Side-chain swaps in a nanobody against a Required for excision 1-B domain-containing protein

The surface this nanobody covers is largely helical, with aromatic and aliphatic side chains lying beside polar and positively charged ones. It belongs to the Required for excision 1-B domain-containing protein of Leptobrachium leishanense. All structures and outcomes here are computed, so they describe predicted interfaces and not measured affinities.

Target sequence: MPCDVHVDNDFRQLIQRFYELQTERVEAYRLFDEGHHAYLKSGPHYDFIQYRQLVHEITKAFNGINKELIQMKDRLREVYDRSDLSEHLEKMQEMEKEKLELTARLQIAKQNSQDHPNQEDYKEEVQILKHK

Starting nanobody: QVQLQESGGGLVQPGGSLRLSCSASGSISIIDVMGWYRQALGKQRELVANIFIFGITNYIDSVKGRFTISRDNAKNMVYLQMNSLKPEDTAVYFCNAFAELADGDGDADDYWGQGTQVTVSS

Residues are numbered sequentially along each chain, without an antibody numbering scheme. Every swap is in the binder, and each mutant is built on and compared with the best design so far.

1. Binder D32 in CDR1 hydrogen-bonds to target H56, while in CDR3, F98 rests against target R52 and A108 against H56. What do D32E, F98L and A108I do together? Predicted affinity decreases sharply. No reliable pose emerges, so the loss cannot be traced to any one swap.

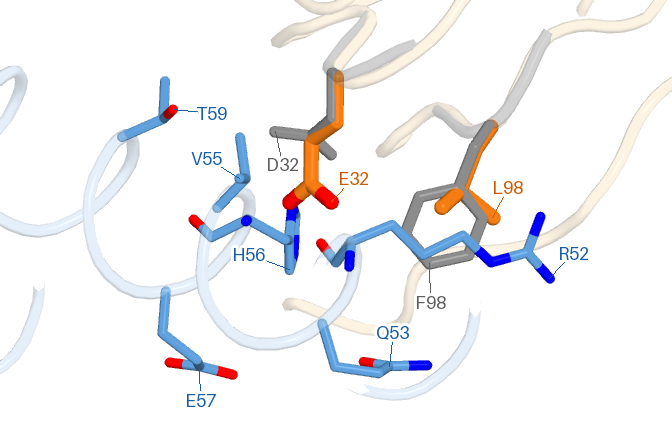
D32E and F98L overlaid on the earlier pose near target R52 and H56, with old side chains gray, new ones orange and target residues blue. Here and below, any dashes link polar atoms that lie close in one sampled model; a bond that most other predictions lack is treated as absent in the text.

2. D32 both hydrogen-bonds to and lies against target H56. How does D32S fare alone? It is predicted to be harmless, though no gain, and the starting design stays. Serine keeps both interactions, suggesting that a small polar group suffices without a charge. Binder I30 and F98 gain contact with H56, while binder G106 loses its backbone bond to it.

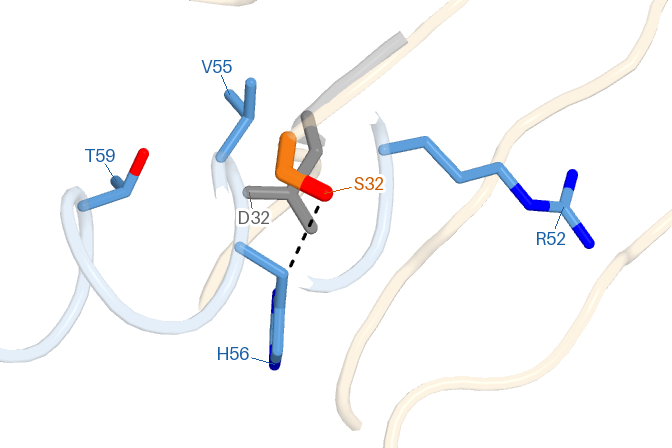
D32S beside target R52, V55, H56 and T59.

3. G55 in CDR2 grazes target I108, F98 meets target R52, and E100 in CDR3 meets target H56. What follows from G55R, F98L and E100N? The combination is predicted to be very harmful, and its placement is uncertain. Both failed mutants contain F98L, but other swaps accompany it each time.

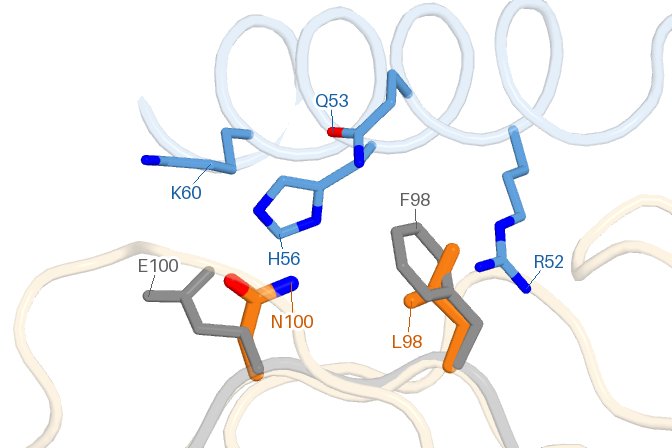
F98L and E100N overlaid on the earlier pose near target R52, Q53, H56 and K60.

4. T57 in CDR2 has no steady partner, E100 touches target H56, and the backbone of G106 in CDR3 hydrogen-bonds to target H56 and K60. What about T57K, E100D and G106E? Predicted affinity increases, and all three are carried forward. The K57 backbone bonds to target Q111, and D100 still touches H56. E106 keeps both backbone bonds and adds packing and a salt bridge with K60. That charge pairing plausibly helps, though no swap is tested alone.

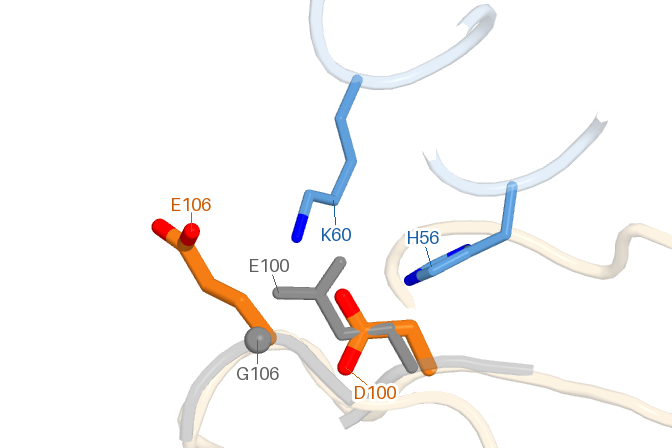
G106E and E100D with target H56 and K60.

5. Binder D32 and D100 both touch target H56, D32 with a hydrogen bond. How do D32L and D100Q compare? Predicted affinity decreases. L32 lies against target H56 and T59 but cannot offer a side-chain hydrogen bond, while Q100 forms one to H56. Binder I30 loses target T59, binder I56 loses target Q107, and E106 loses its backbone bond to target K60. Larger side chains may disturb the neighboring loops.

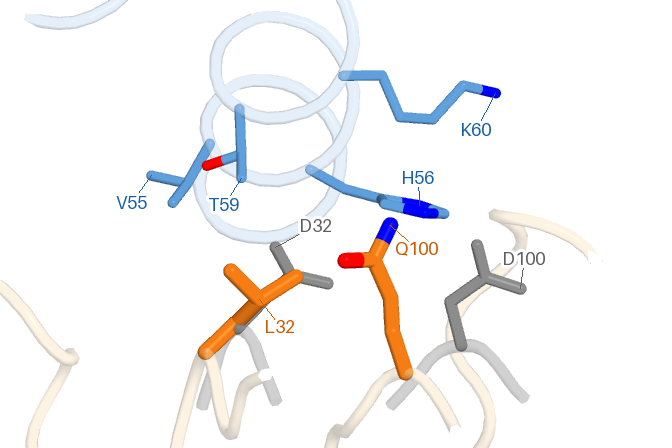
D32L and D100Q near target V55, H56, T59 and K60.

6. V33 in CDR1 brushes target R52, the K57 backbone bonds to target Q111, and D100 meets target H56. What comes of V33S, K57S and D100N? Predicted affinity decreases steeply. The pose shifts, the Q111 bond disappears, and N100 hardly reaches H56. Binder F54 leaves target F32 and L100, and new contacts elsewhere, including binder I56 with target R105 and I108, apparently fail to compensate.

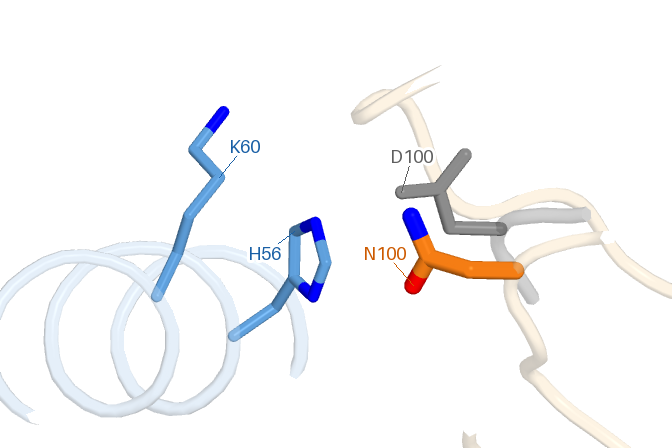
D100N near target H56 and K60.

7. D32 and A108 contact target H56, and I56 in CDR2 lies against target Y39, Y51 and Q107. What is the effect of D32N, I56P and A108G? The set is predicted to be strongly harmful, leaving no trustworthy pose. Proline restricts a backbone and glycine loosens it, so altered loop shapes are one possible cause.

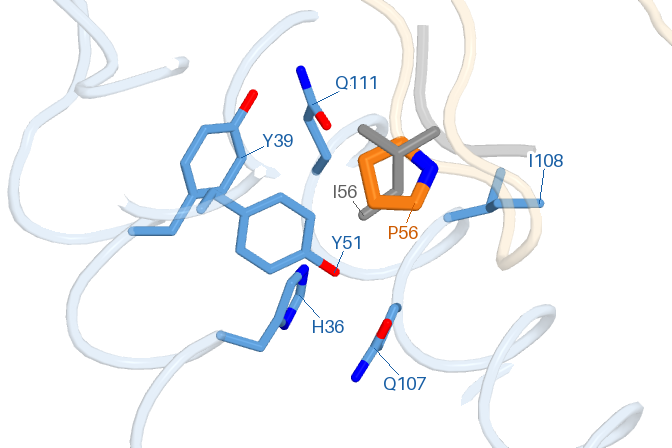
I56P near target Y39, Y51, Q107 and I108.

8. D109 in CDR3 makes no lasting contact with the target. Does D109Y matter? It is predicted to be helpful and joins the best design so far. Tyrosine has no steady target partner either, so the contacts do not explain the gain.

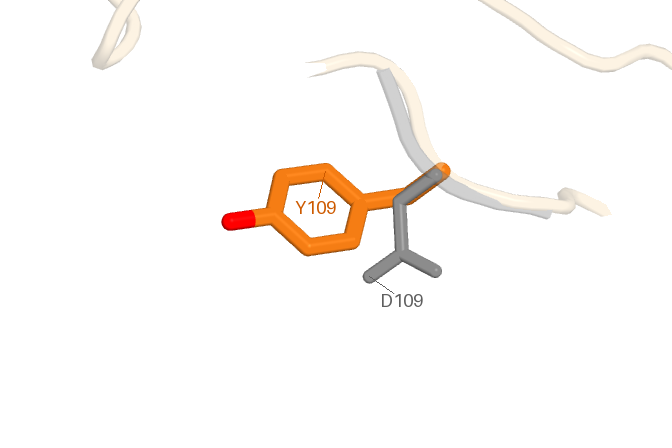
D109Y, with no target residue close enough to be drawn.

9. D32 bonds to target H56, D107 in CDR3 skims that histidine, and D110 in CDR3 forms a salt bridge with target R52. What happens with D32Q, D107E and D110I? Predicted affinity decreases greatly, and the complex cannot be modelled with confidence. Isoleucine cannot form a salt bridge, which may contribute.

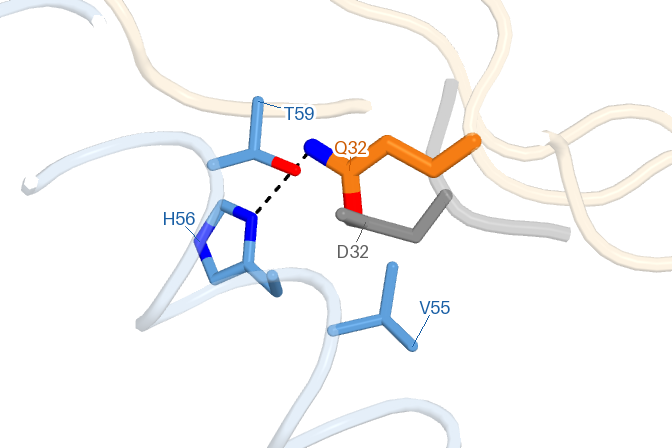
D32Q beside target V55, H56 and T59.

10. F54 in CDR2 sits among target F32, V55, L100 and A104, while I56 touches target Y39, Y51 and Q107. How do F54Y and I56T fare? Predicted affinity increases, and both are kept. Y54 gives up A104 but retains the other hydrophobic partners and hydrogen-bonds to target T59. T56 touches only Y39. A ring with a polar tip seems suited to a hydrophobic patch edged by threonine, although the two swaps cannot be separated.

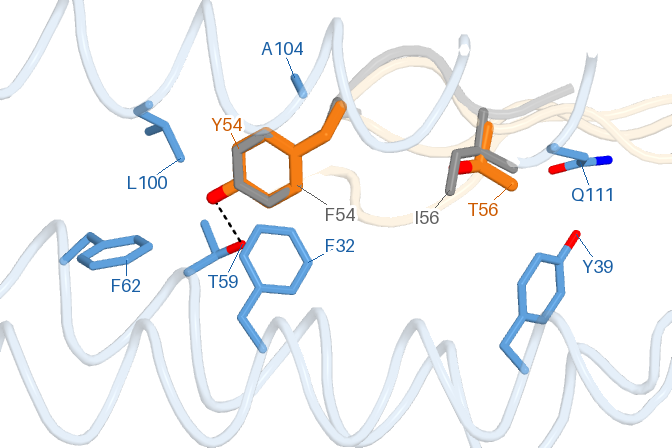
F54Y and I56T with target F32, Y39, T59, L100 and A104.

11. In CDR2, F52 nestles against target F48, Y51, R52 and V55, and N58 hydrogen-bonds to target Y39, while D100 in CDR3 touches target H56. What do F52Y, N58I and D100N bring? They are predicted to be very harmful together. Y52 loses F48, I58 cannot make the hydrogen bond, and N100 has no steady partner. Binder T56 also loses Y39, so a weakened hold on the target's aromatic residues is a likely factor.

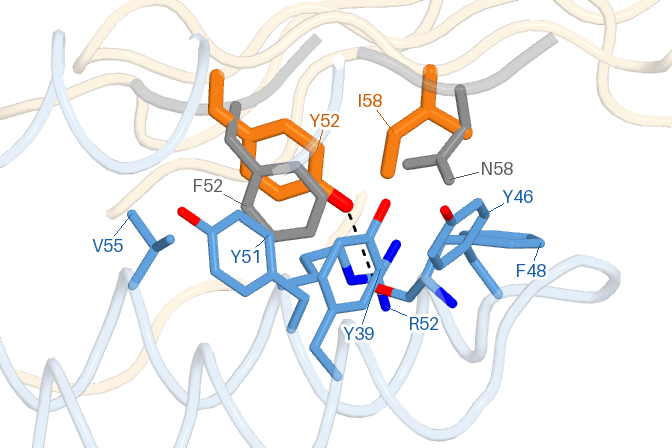
F52Y and N58I among target Y39, F48, Y51, R52 and V55.

12. Y54 contacts target F32, V55 and L100 and bonds to target T59, while G55 just reaches target I108. What results from Y54Q and G55W? Predicted affinity decreases markedly. Q54 bonds to target Y51 and touches V55 and A104, but loses F32, L100 and T59. W55 still only grazes I108. Glutamine probably fills the hydrophobic patch poorly, and replacing glycine may also strain the loop.

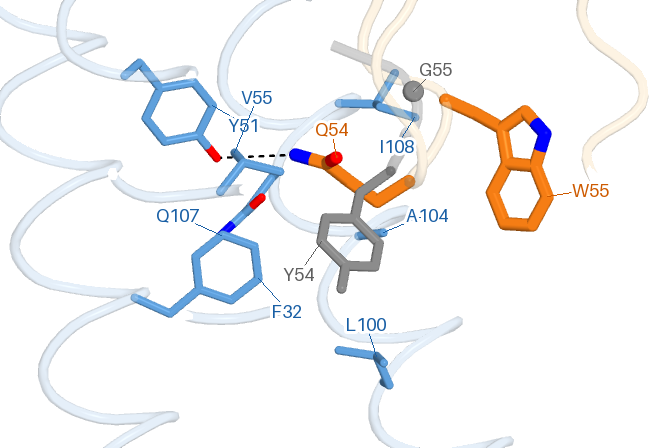
Y54Q and G55W near target F32, Y51, V55, L100 and I108.

13. F98 leans on target R52 and D100 on target H56. What happens with F98W and D100F? The pair is predicted to be severely harmful, with no dependable pose. Crowding by the larger side chains or loss of the negative charge could be responsible.

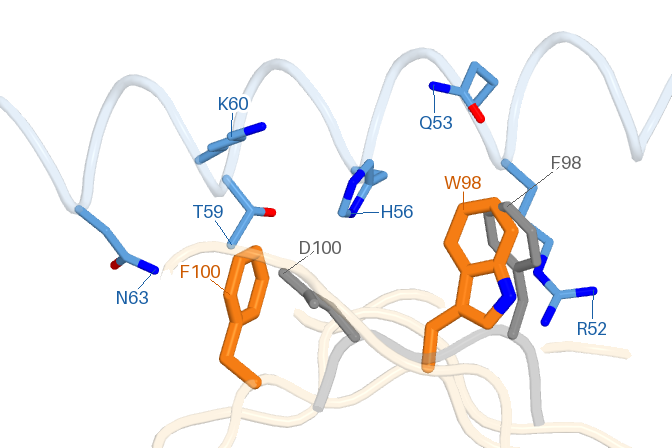
F98W and D100F near target R52, Q53, H56 and K60.

14. D110 forms a salt bridge with target R52. How does D110E, which keeps the charge, fare alone? Predicted affinity decreases sharply. E110 has no steady target contact. Binder D32 pairs with R52 instead, binder V33 settles against it, and binder I30 loses target H56. One extra methylene apparently misplaces the carboxylate, so reach seems to matter as well as charge.

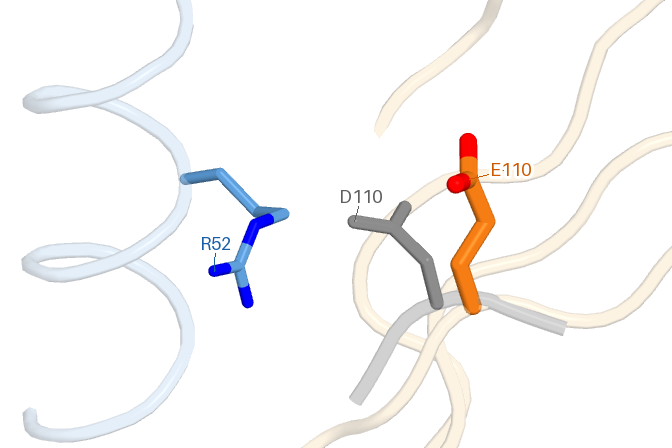
D110E with target R52.

15. I30 in CDR1 touches target H56, T59 and K60, Y54 occupies the patch around target F32, and A108 meets target H56. What do I30L, Y54M and A108E do? They are predicted to be very harmful, and no convincing pose forms. Methionine lacks tyrosine's ring and hydroxyl, but any of the three swaps could be at fault.

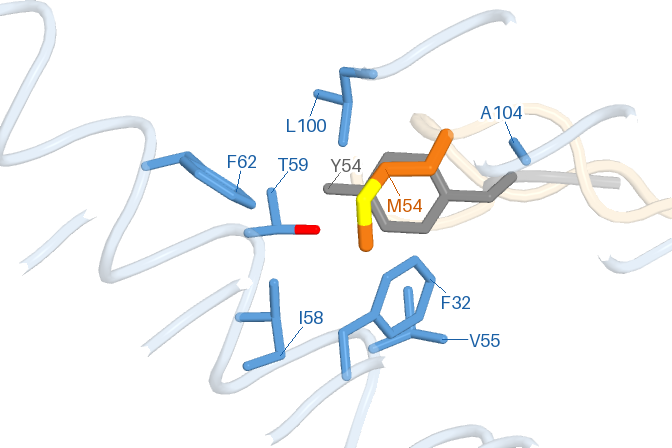
Y54M amid target F32, V55, T59, L100 and A104.

The best design overall is mutant 10, carrying F54Y, I56T, T57K, E100D, G106E and D109Y. Its interface is confidently modelled, and its predicted affinity is far above that of the start.

Final nanobody: QVQLQESGGGLVQPGGSLRLSCSASGSISIIDVMGWYRQALGKQRELVANIFIYGTKNYIDSVKGRFTISRDNAKNMVYLQMNSLKPEDTAVYFCNAFADLADGDEDAYDYWGQGTQVTVSS

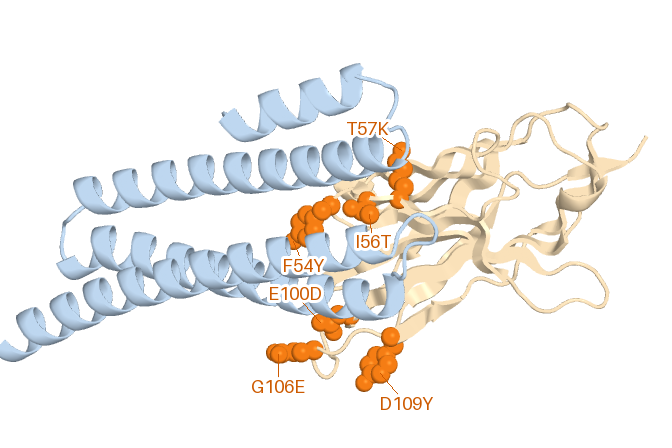
The final complex, with the target pale blue, the binder pale orange and side chains that differ from the start as orange spheres.

The predictions favor aromatic side chains in CDR2: binder F52 against target F48, Y51, R52 and V55, and binder Y54 against target F32, V55 and L100, with a hydrogen bond to T59. Binder N58 and the K57 backbone add bonds to target Y39 and Q111. In the framework, L47 meets target F48 and D61 bonds to target H45.

Target H56 appears to suit compact neighbors: aspartate or serine at binder position 32, with I30, D100 and A108 alongside. Target R52 is best served by binder F98 and specifically aspartate at 110. Glutamate at 106 can pair with target K60, though that bridge is absent from the final model. Tyrosine at 109 is favored for reasons the contacts leave open.

The clearest thing to avoid is lengthening D110. Removing the ring at 54, replacing F98 or N58, and adding bulk around target H56 also accompany predicted losses, but only in combination with other swaps.